A binder to this site on the UPF0250 protein Smlt4048 of Stenotrophomonas maltophilia faced a mixed chemical problem. Where a helix runs beside a strand, aliphatic and aromatic side chains lie among charged ones, and the former had to be covered without stranding the latter. No binding was measured; all structures and effects described here came from a predictive model.

The target sequence was: MEIKSDNPDHGFQFPGQFELSAMGPANRGLEHELPRLLLAAGIDVVNERISWKHSSNGKYVSVRIVFKAESREQYDLAHQALRDHPEVKWTL

The starting nanobody was: EVQLVESGGGLVQPGRSLTLSCAASGFRFSAYDMGWYRQAPGKQRELVAAIIPGLLMRADSVKGRFTISRDNAKNSIYLQMNSLRPEDTALYYCAASSTLTRQYYWGQGTQVTVSS

Folding the sequences together gives this model.
């Protein structure tokens, strides 16, 4: 059921499910390590909603993680946890 | 001494199933993240599936077809591989990772070949 609101879908609504992507060098275990970092930060990672894709030349991996957040603070915490990893080049 | 011993590989026709097993010893099994990786000739090793506390992970290419499971009483993990495709042909490795030591341990691998 679709619900209309004064806060259009362009803004975040909490609580909600969100996607986070992070990219870094391939073959460094990021596919496994990044979801574990979110768990260690107390983020509610959605089971079976983790995916990864290697770049065409195989040098990089992009890891996508779906998580639940009850607040903007939790949303920002998830992004910060991945940004703090020394091998993560960018997050989205 | 940490040991991971894979078994269950073989030659199968497309569309068939295999179950891979990995028996672990030499560490406190329940405390480790466990996973299956694969490497096809000329390609980099890739994560296929992992089981960590609170999460199951699978590569998109195997979702709906492969299932990882863990039996702590037998110190083993398994990979049930259904609907096998030629693209699944690879050497499959069992791996263990400890967050305390950040050490990865690898088995010798078991070959899976999917061909008509």
């Amino acid at each position: 059921m679709e619900i209309k609101s004064d806060n259009p879908d362009h803004g975040f609504q909490f609580p909600g499910q969100f996607e986070l992507s992070a990219m870094g060098p391939a073959n460094r275990g990021l596919e496994h390590e990044l979801p574990r970092l979110l768990l260690a930060a107390g983020i509610d990672v959605v089971n079976e909603r983790i995916s990864w894709k290697h770049s065409s030349n195989g040098k990089y991996v992009s890891v996508r993680i779906v998580f639940k957040a009850e607040s903007r603070e939790q949303y920002d915490l998830a992004h910060q946890a991945l940004r703090d990893h020394p091998e993560v080049k960018w997050t989205l | 001494e940490v040991q991971l011993v894979e078994s269950g590989g073989g030659l199968v026709q497309p569309g068939r199933s295999l179950t891979l097993s990995c028996a672990a010893s030499g560490f406190r099994f329940s405390a480790y993240d466990m996973g299956w990786y694969r490497q096809a000739p000329g390609k980099q090793r890739e994560l296929v599936a992992a089981i960590i506390p609170g999460l199951l992970m699978r590569a998109d290419s195997v979702k709906g077809r492969f299932t990882i499971s863990r039996d702590n009483a037998k110190n083993s993990i398994y990979l049930q591989m259904n609907s096998l495709r030629p693209e699944d042909t690879a050497l499959y490795y069992c791996a263990a990772s400890s967050t305390l030591t950040r050490q990865y341990y690898w088995g010798q691998g078991t070959q899976v070949t999917v061909s008509s």

Residues were numbered sequentially along each chain, not by an antibody scheme, and belong to the binder unless assigned to the target. Initially, CDR2 residues Ile52, Leu55 and Met57 covered target Pro35, Leu39, Val45, Ile50 and Trp52, while Asp33 and Arg58 formed salt bridges with target Arg36 and Glu48, respectively. Each mutant was compared with the parent sequence, the best design at that point.

Changing Leu55 to His and Ala59 to Trp gave a large predicted loss. Leucine had rested against target Leu39, Val45 and Ile50, and alanine against target Trp52. The mutant could not be placed reliably, so added polarity and bulk were only possible causes.

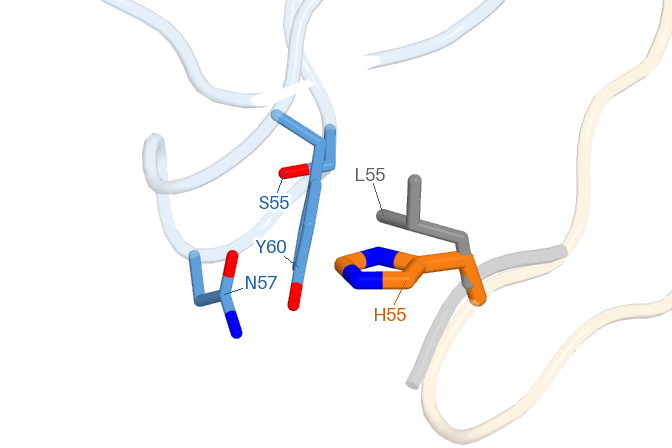
Leu55 to His, with the old binder overlaid on the new pose, showing the old side chain in gray, the new in orange and target Ser55, Asn57 and Tyr60 in blue. Dashes in these pictures mark polar contacts in a single prediction; a bond that most other predictions lack is treated as absent in the text.

Arg58 to Ile with Ala59 to Ile was predicted to weaken binding severely. No dependable pose emerged, but isoleucine could not have kept the salt bridge to target Glu48, and a branched residue at 59 may have crowded target Trp52.

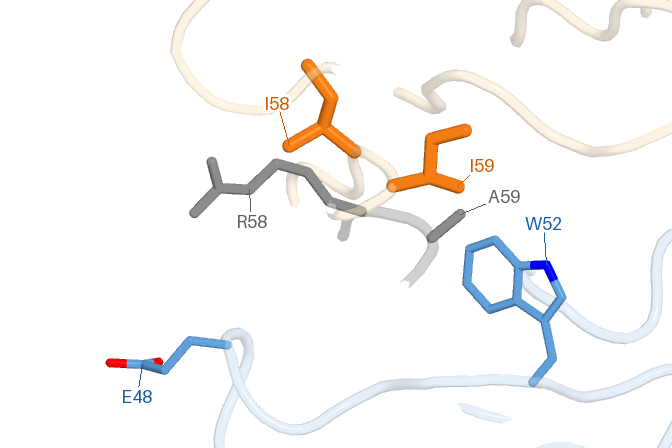
Arg58 to Ile and Ala59 to Ile beside target Glu48 and Trp52.

The mutant combining Asp33 to Glu and Ile52 to Thr was predicted to bind far more weakly. Aspartate had engaged target His32 and Arg36, and isoleucine target Leu39. A longer acid or a more polar residue at 52 might have fitted the helix poorly, but the pose was too uncertain to tell.

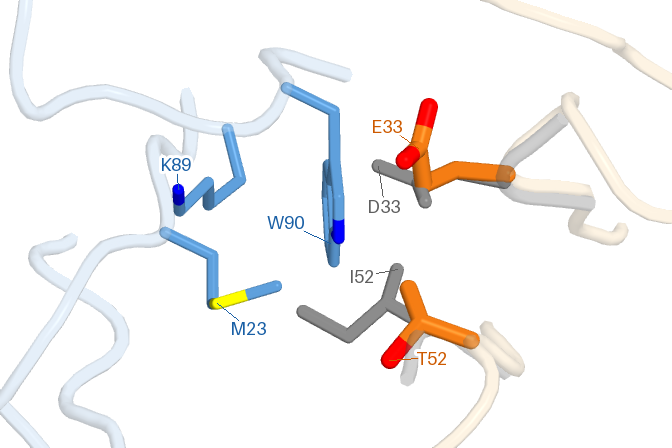
Asp33 to Glu and Ile52 to Thr, with the old binder overlaid on the new pose, near target Met23, Lys89 and Trp90.

Met57 to Ile and Ser97 to Asn together produced a predicted loss. Ile57 kept methionine's partners, and both new residues packed against target His32. Leu56, however, lost its backbone hydrogen bond to target Asn47, perhaps because branching next door shifted the loop.

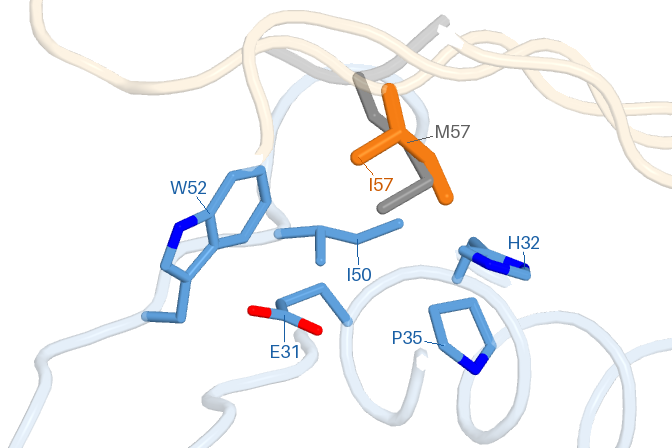
Met57 to Ile among target His32, Pro35, Ile50 and Trp52.

Ile52 to Val with Ser97 to Phe was predicted to strengthen binding. Residue 52 exchanged target Leu39 for His32, and where serine had only grazed that histidine, phenylalanine covered both it and target Gly29. The broad ring plausibly suited the open helix surface beside a glycine, although neither edit was tested alone. Both entered the parent sequence.

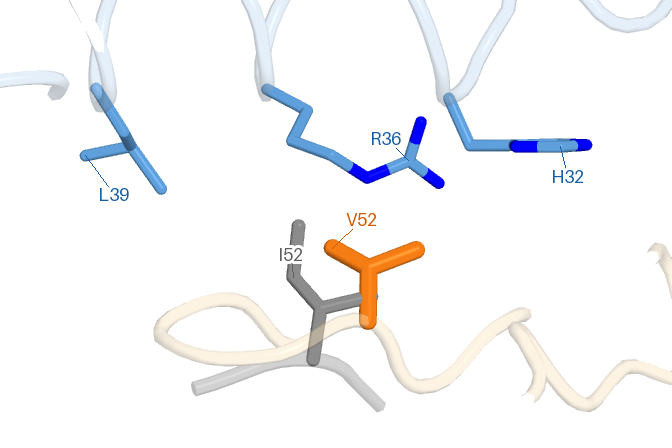
Ile52 to Val beside target His32, Arg36 and Leu39.

Editing Leu56 to Ile and Met57 to Leu brought a predicted gain, and both were retained. Residue 56 still made its backbone hydrogen bond to target Asn47, and residue 57 still met target His32, Ile50 and Trp52, so local contacts explained little. The benefit may have arisen in CDR3, where Phe97 reached target Glu33 and Tyr104 hydrogen-bonded to the backbone of target Gly29.

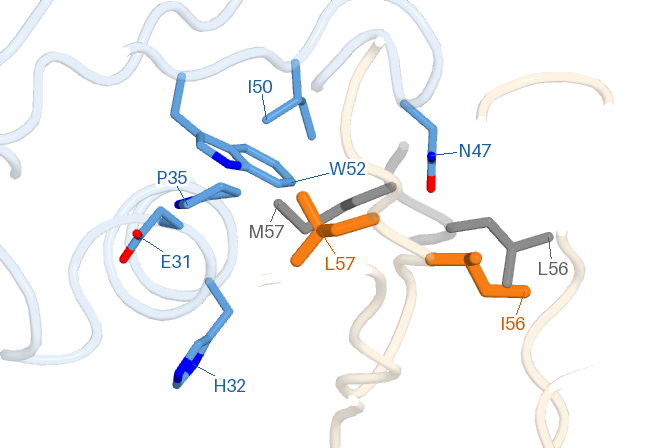
Leu56 to Ile and Met57 to Leu with target His32, Asn47, Ile50 and Trp52.

Ala50 to His with Phe97 to Asn left predicted binding about the same, and neither was kept. Asparagine surrendered the ring's packing against target Gly29, His32 and Glu33, whereas His50, unlike the short alanine, packed against and hydrogen-bonded to target His32. One change may have offset the other.

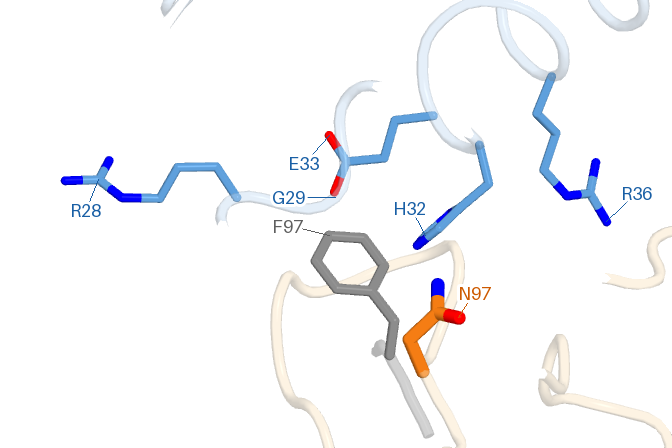
Phe97 to Asn facing target Gly29, His32 and Glu33.

With Leu55 to Gln and Ala59 to Tyr, the nanobody was predicted to bind more weakly. Of leucine's target partners Pro35, Leu39, Asn47 and Ile50, glutamine kept only Leu39, suggesting that an amide suited this largely nonpolar patch poorly. Tyr59 added contacts with target Glu31 and Ile50, but Leu47 and Leu57 both left target Trp52.

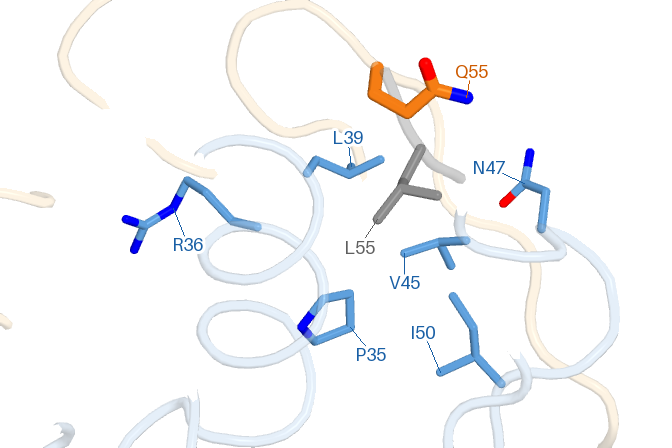
Leu55 to Gln near target Pro35, Leu39, Asn47 and Ile50.

Phe97 to Leu, made alone, caused a predicted loss. Leucine still covered target Gly29 and His32 but missed target Glu33, and Asp33 lost its hydrogen bond to that histidine. Hydrophobicity apparently could not replace the ring's reach and flat shape.

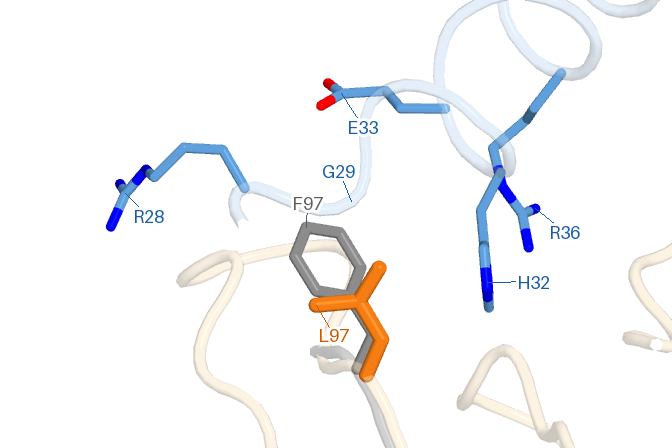
Phe97 to Leu beside target Gly29, His32 and Glu33.

Leu55 to Phe with Phe97 to Tyr was predicted to weaken binding greatly. Tyrosine added hydrogen bonds to target Glu33 and the backbone of target Arg28, while residue 55 traded target Asn47 for Arg36. The backbone bond from Ile56 to target Asn47 disappeared, as did Ala59's contact with target Trp52, so the larger residues may have unseated CDR2.

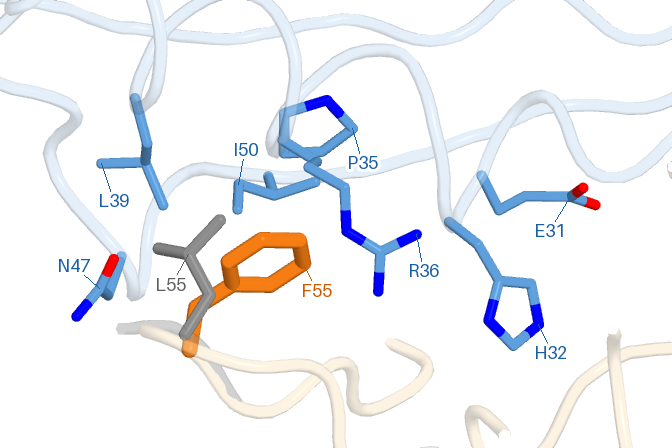
Leu55 to Phe among target Pro35, Arg36, Leu39 and Ile50.

The single edit Pro53 to Gly yielded a slight predicted gain and joined the parent sequence. Both residues merely brushed target Arg36 and Leu39. A freer backbone may have let the neighbours settle, since Leu55 regained target Val45 and Ile56 reached target Glu48, although Asp33 released target His32.

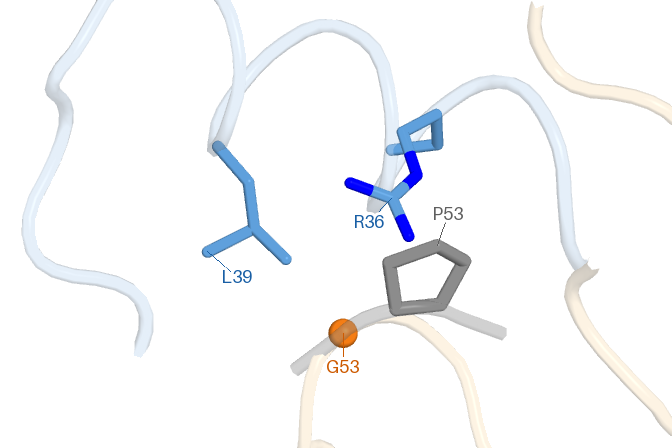
Pro53 to Gly near target Arg36 and Leu39.

Val52 to Arg and Ala59 to Lys led to a large predicted loss. Valine had fitted against target His32 and Arg36, and alanine against target Trp52. Repulsion from that target arginine was plausible, but no trustworthy pose was available to support it.

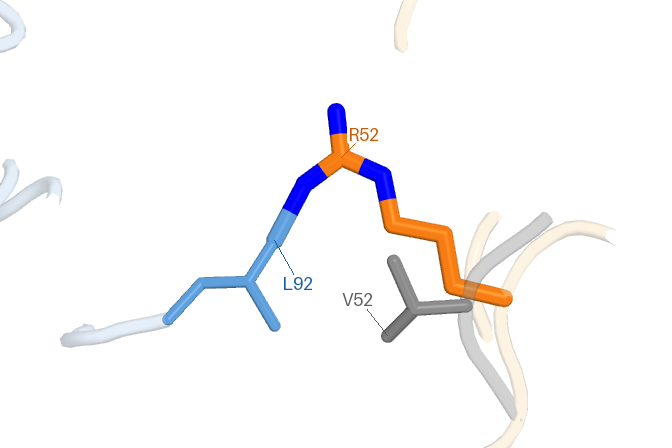
Val52 to Arg, with the old binder overlaid on the new pose, near target Leu92.

Arg58 to Tyr with Thr99 to Val made no appreciable difference to predicted binding and was not adopted. Tyrosine gave up the salt bridge to target Glu48 and only skimmed target Ile50 and Trp52, while valine preserved the similarly shaped threonine's packing against target Arg36. The bridge thus seemed dispensable in this combination.

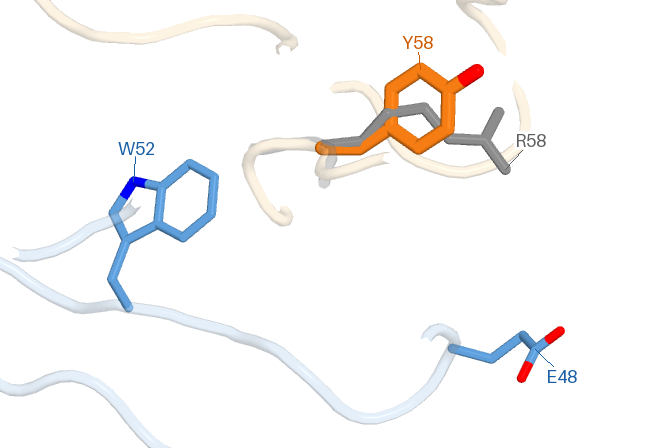
Arg58 to Tyr beside target Glu48 and Trp52.

When Val52 to Ile accompanied Arg58 to Tyr, the mutant was predicted to bind more weakly. The bridge was again absent, and although isoleucine kept valine's partners, Leu55 left target Ile50 and Leu57 left target His32. Since Tyr58 had been tolerated alongside Val99, the extra bulk at 52 was the likelier, though unproven, cause.

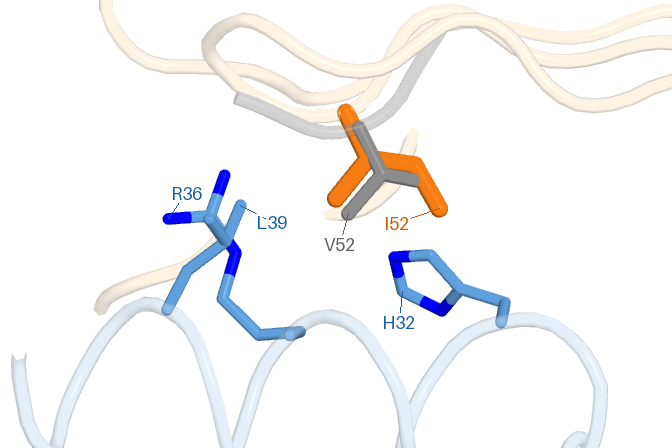
Val52 to Ile facing target His32, Arg36 and Leu39.

Gly54 to Thr was neutral in the prediction and was set aside. Glycine had scarcely met target Asn47, whereas threonine made a backbone hydrogen bond to it. Losses elsewhere, including Arg102's hydrogen bond to target His85, may have cancelled any benefit.

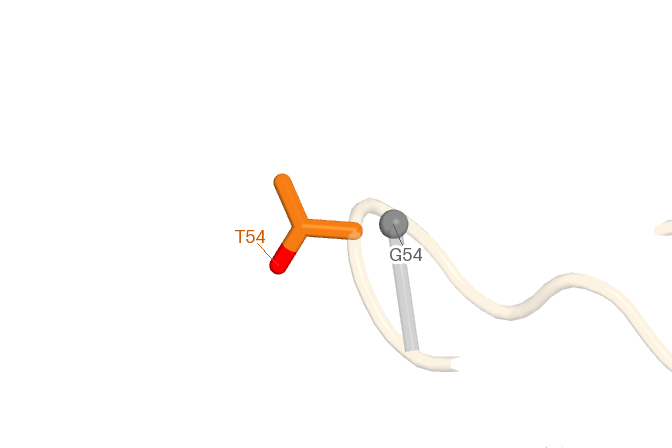
Gly54 to Thr, with no target residue near enough to be drawn.

After Ser98 to Asn and Tyr104 to Trp, predicted binding was essentially unchanged, and the parent sequence stood. Neither residue at 98 held a steady target contact. Tryptophan kept tyrosine's packing against target His32 without the hydrogen bond, suggesting that an aromatic face sufficed.

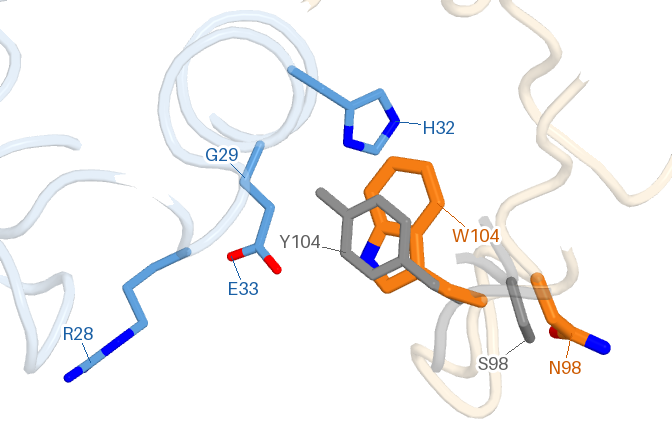
Ser98 to Asn and Tyr104 to Trp with target Arg28, Gly29, His32 and Glu33.

Leu57 to Ile with Arg102 to Gly resulted in a predicted loss. Residue 57 shifted from target His32 to Pro35, and glycine removed both a salt bridge to target Glu33 and a hydrogen bond to target His85. Either edit could have been responsible.

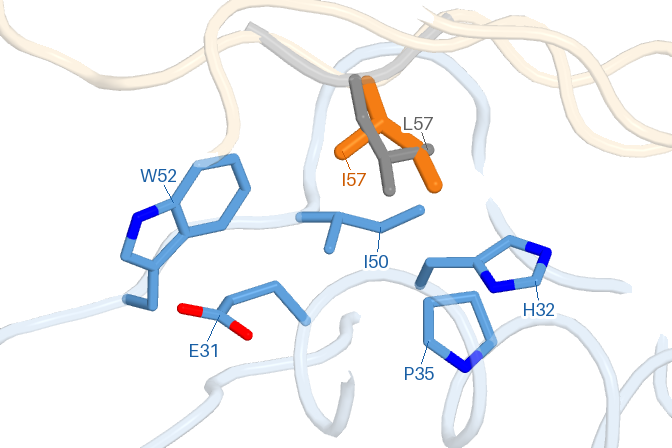
Leu57 to Ile among target His32, Pro35, Ile50 and Trp52.

The best design carried Ile52 to Val, Pro53 to Gly, Leu56 to Ile, Met57 to Leu and Ser97 to Phe, and was predicted to bind far more tightly than the starting nanobody.

Its sequence was: EVQLVESGGGLVQPGRSLTLSCAASGFRFSAYDMGWYRQAPGKQRELVAAIVGGLILRADSVKGRFTISRDNAKNSIYLQMNSLRPEDTALYYCAAFSTLTRQYYWGQGTQVTVSS

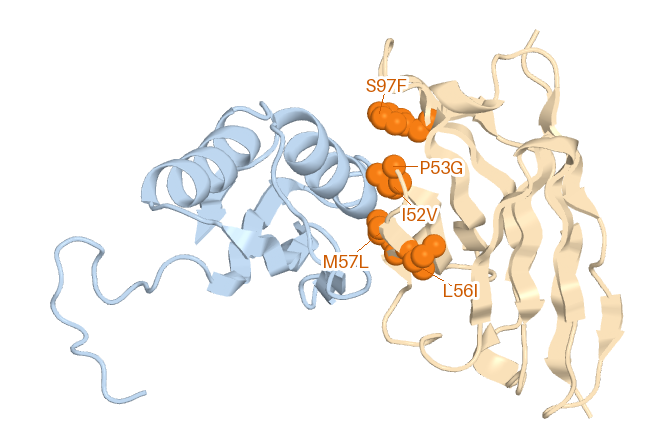
The final complex, with the target pale blue, the binder pale orange and side chains differing from the start as orange spheres.

Overall, the predictions favored an aliphatic CDR2 spanning helix and strand: compact Val52 against target His32 and Arg36, Leu55 on target Leu39, Val45 and Ile50, Ile56 with its backbone bond to target Asn47, and Leu57 reaching target Trp52, with slight help from Gly53. In CDR3 they favored aromatic rings at 97 and 104 around target His32, with phenylalanine preferred to leucine at 97, although asparagine was tolerated alongside His50. Asp33, Arg58 and Arg102 supplied complementary charges for target Arg36, Glu48 and Glu33, with Arg58 replaceable in one combination. They disfavored polar or aromatic residues at 55, polar or larger ones at 52, isoleucine at 57 and every enlargement tried at Ala59, though each of these cautions rested on paired edits. Extra hydrogen bonds did not by themselves secure a predicted gain.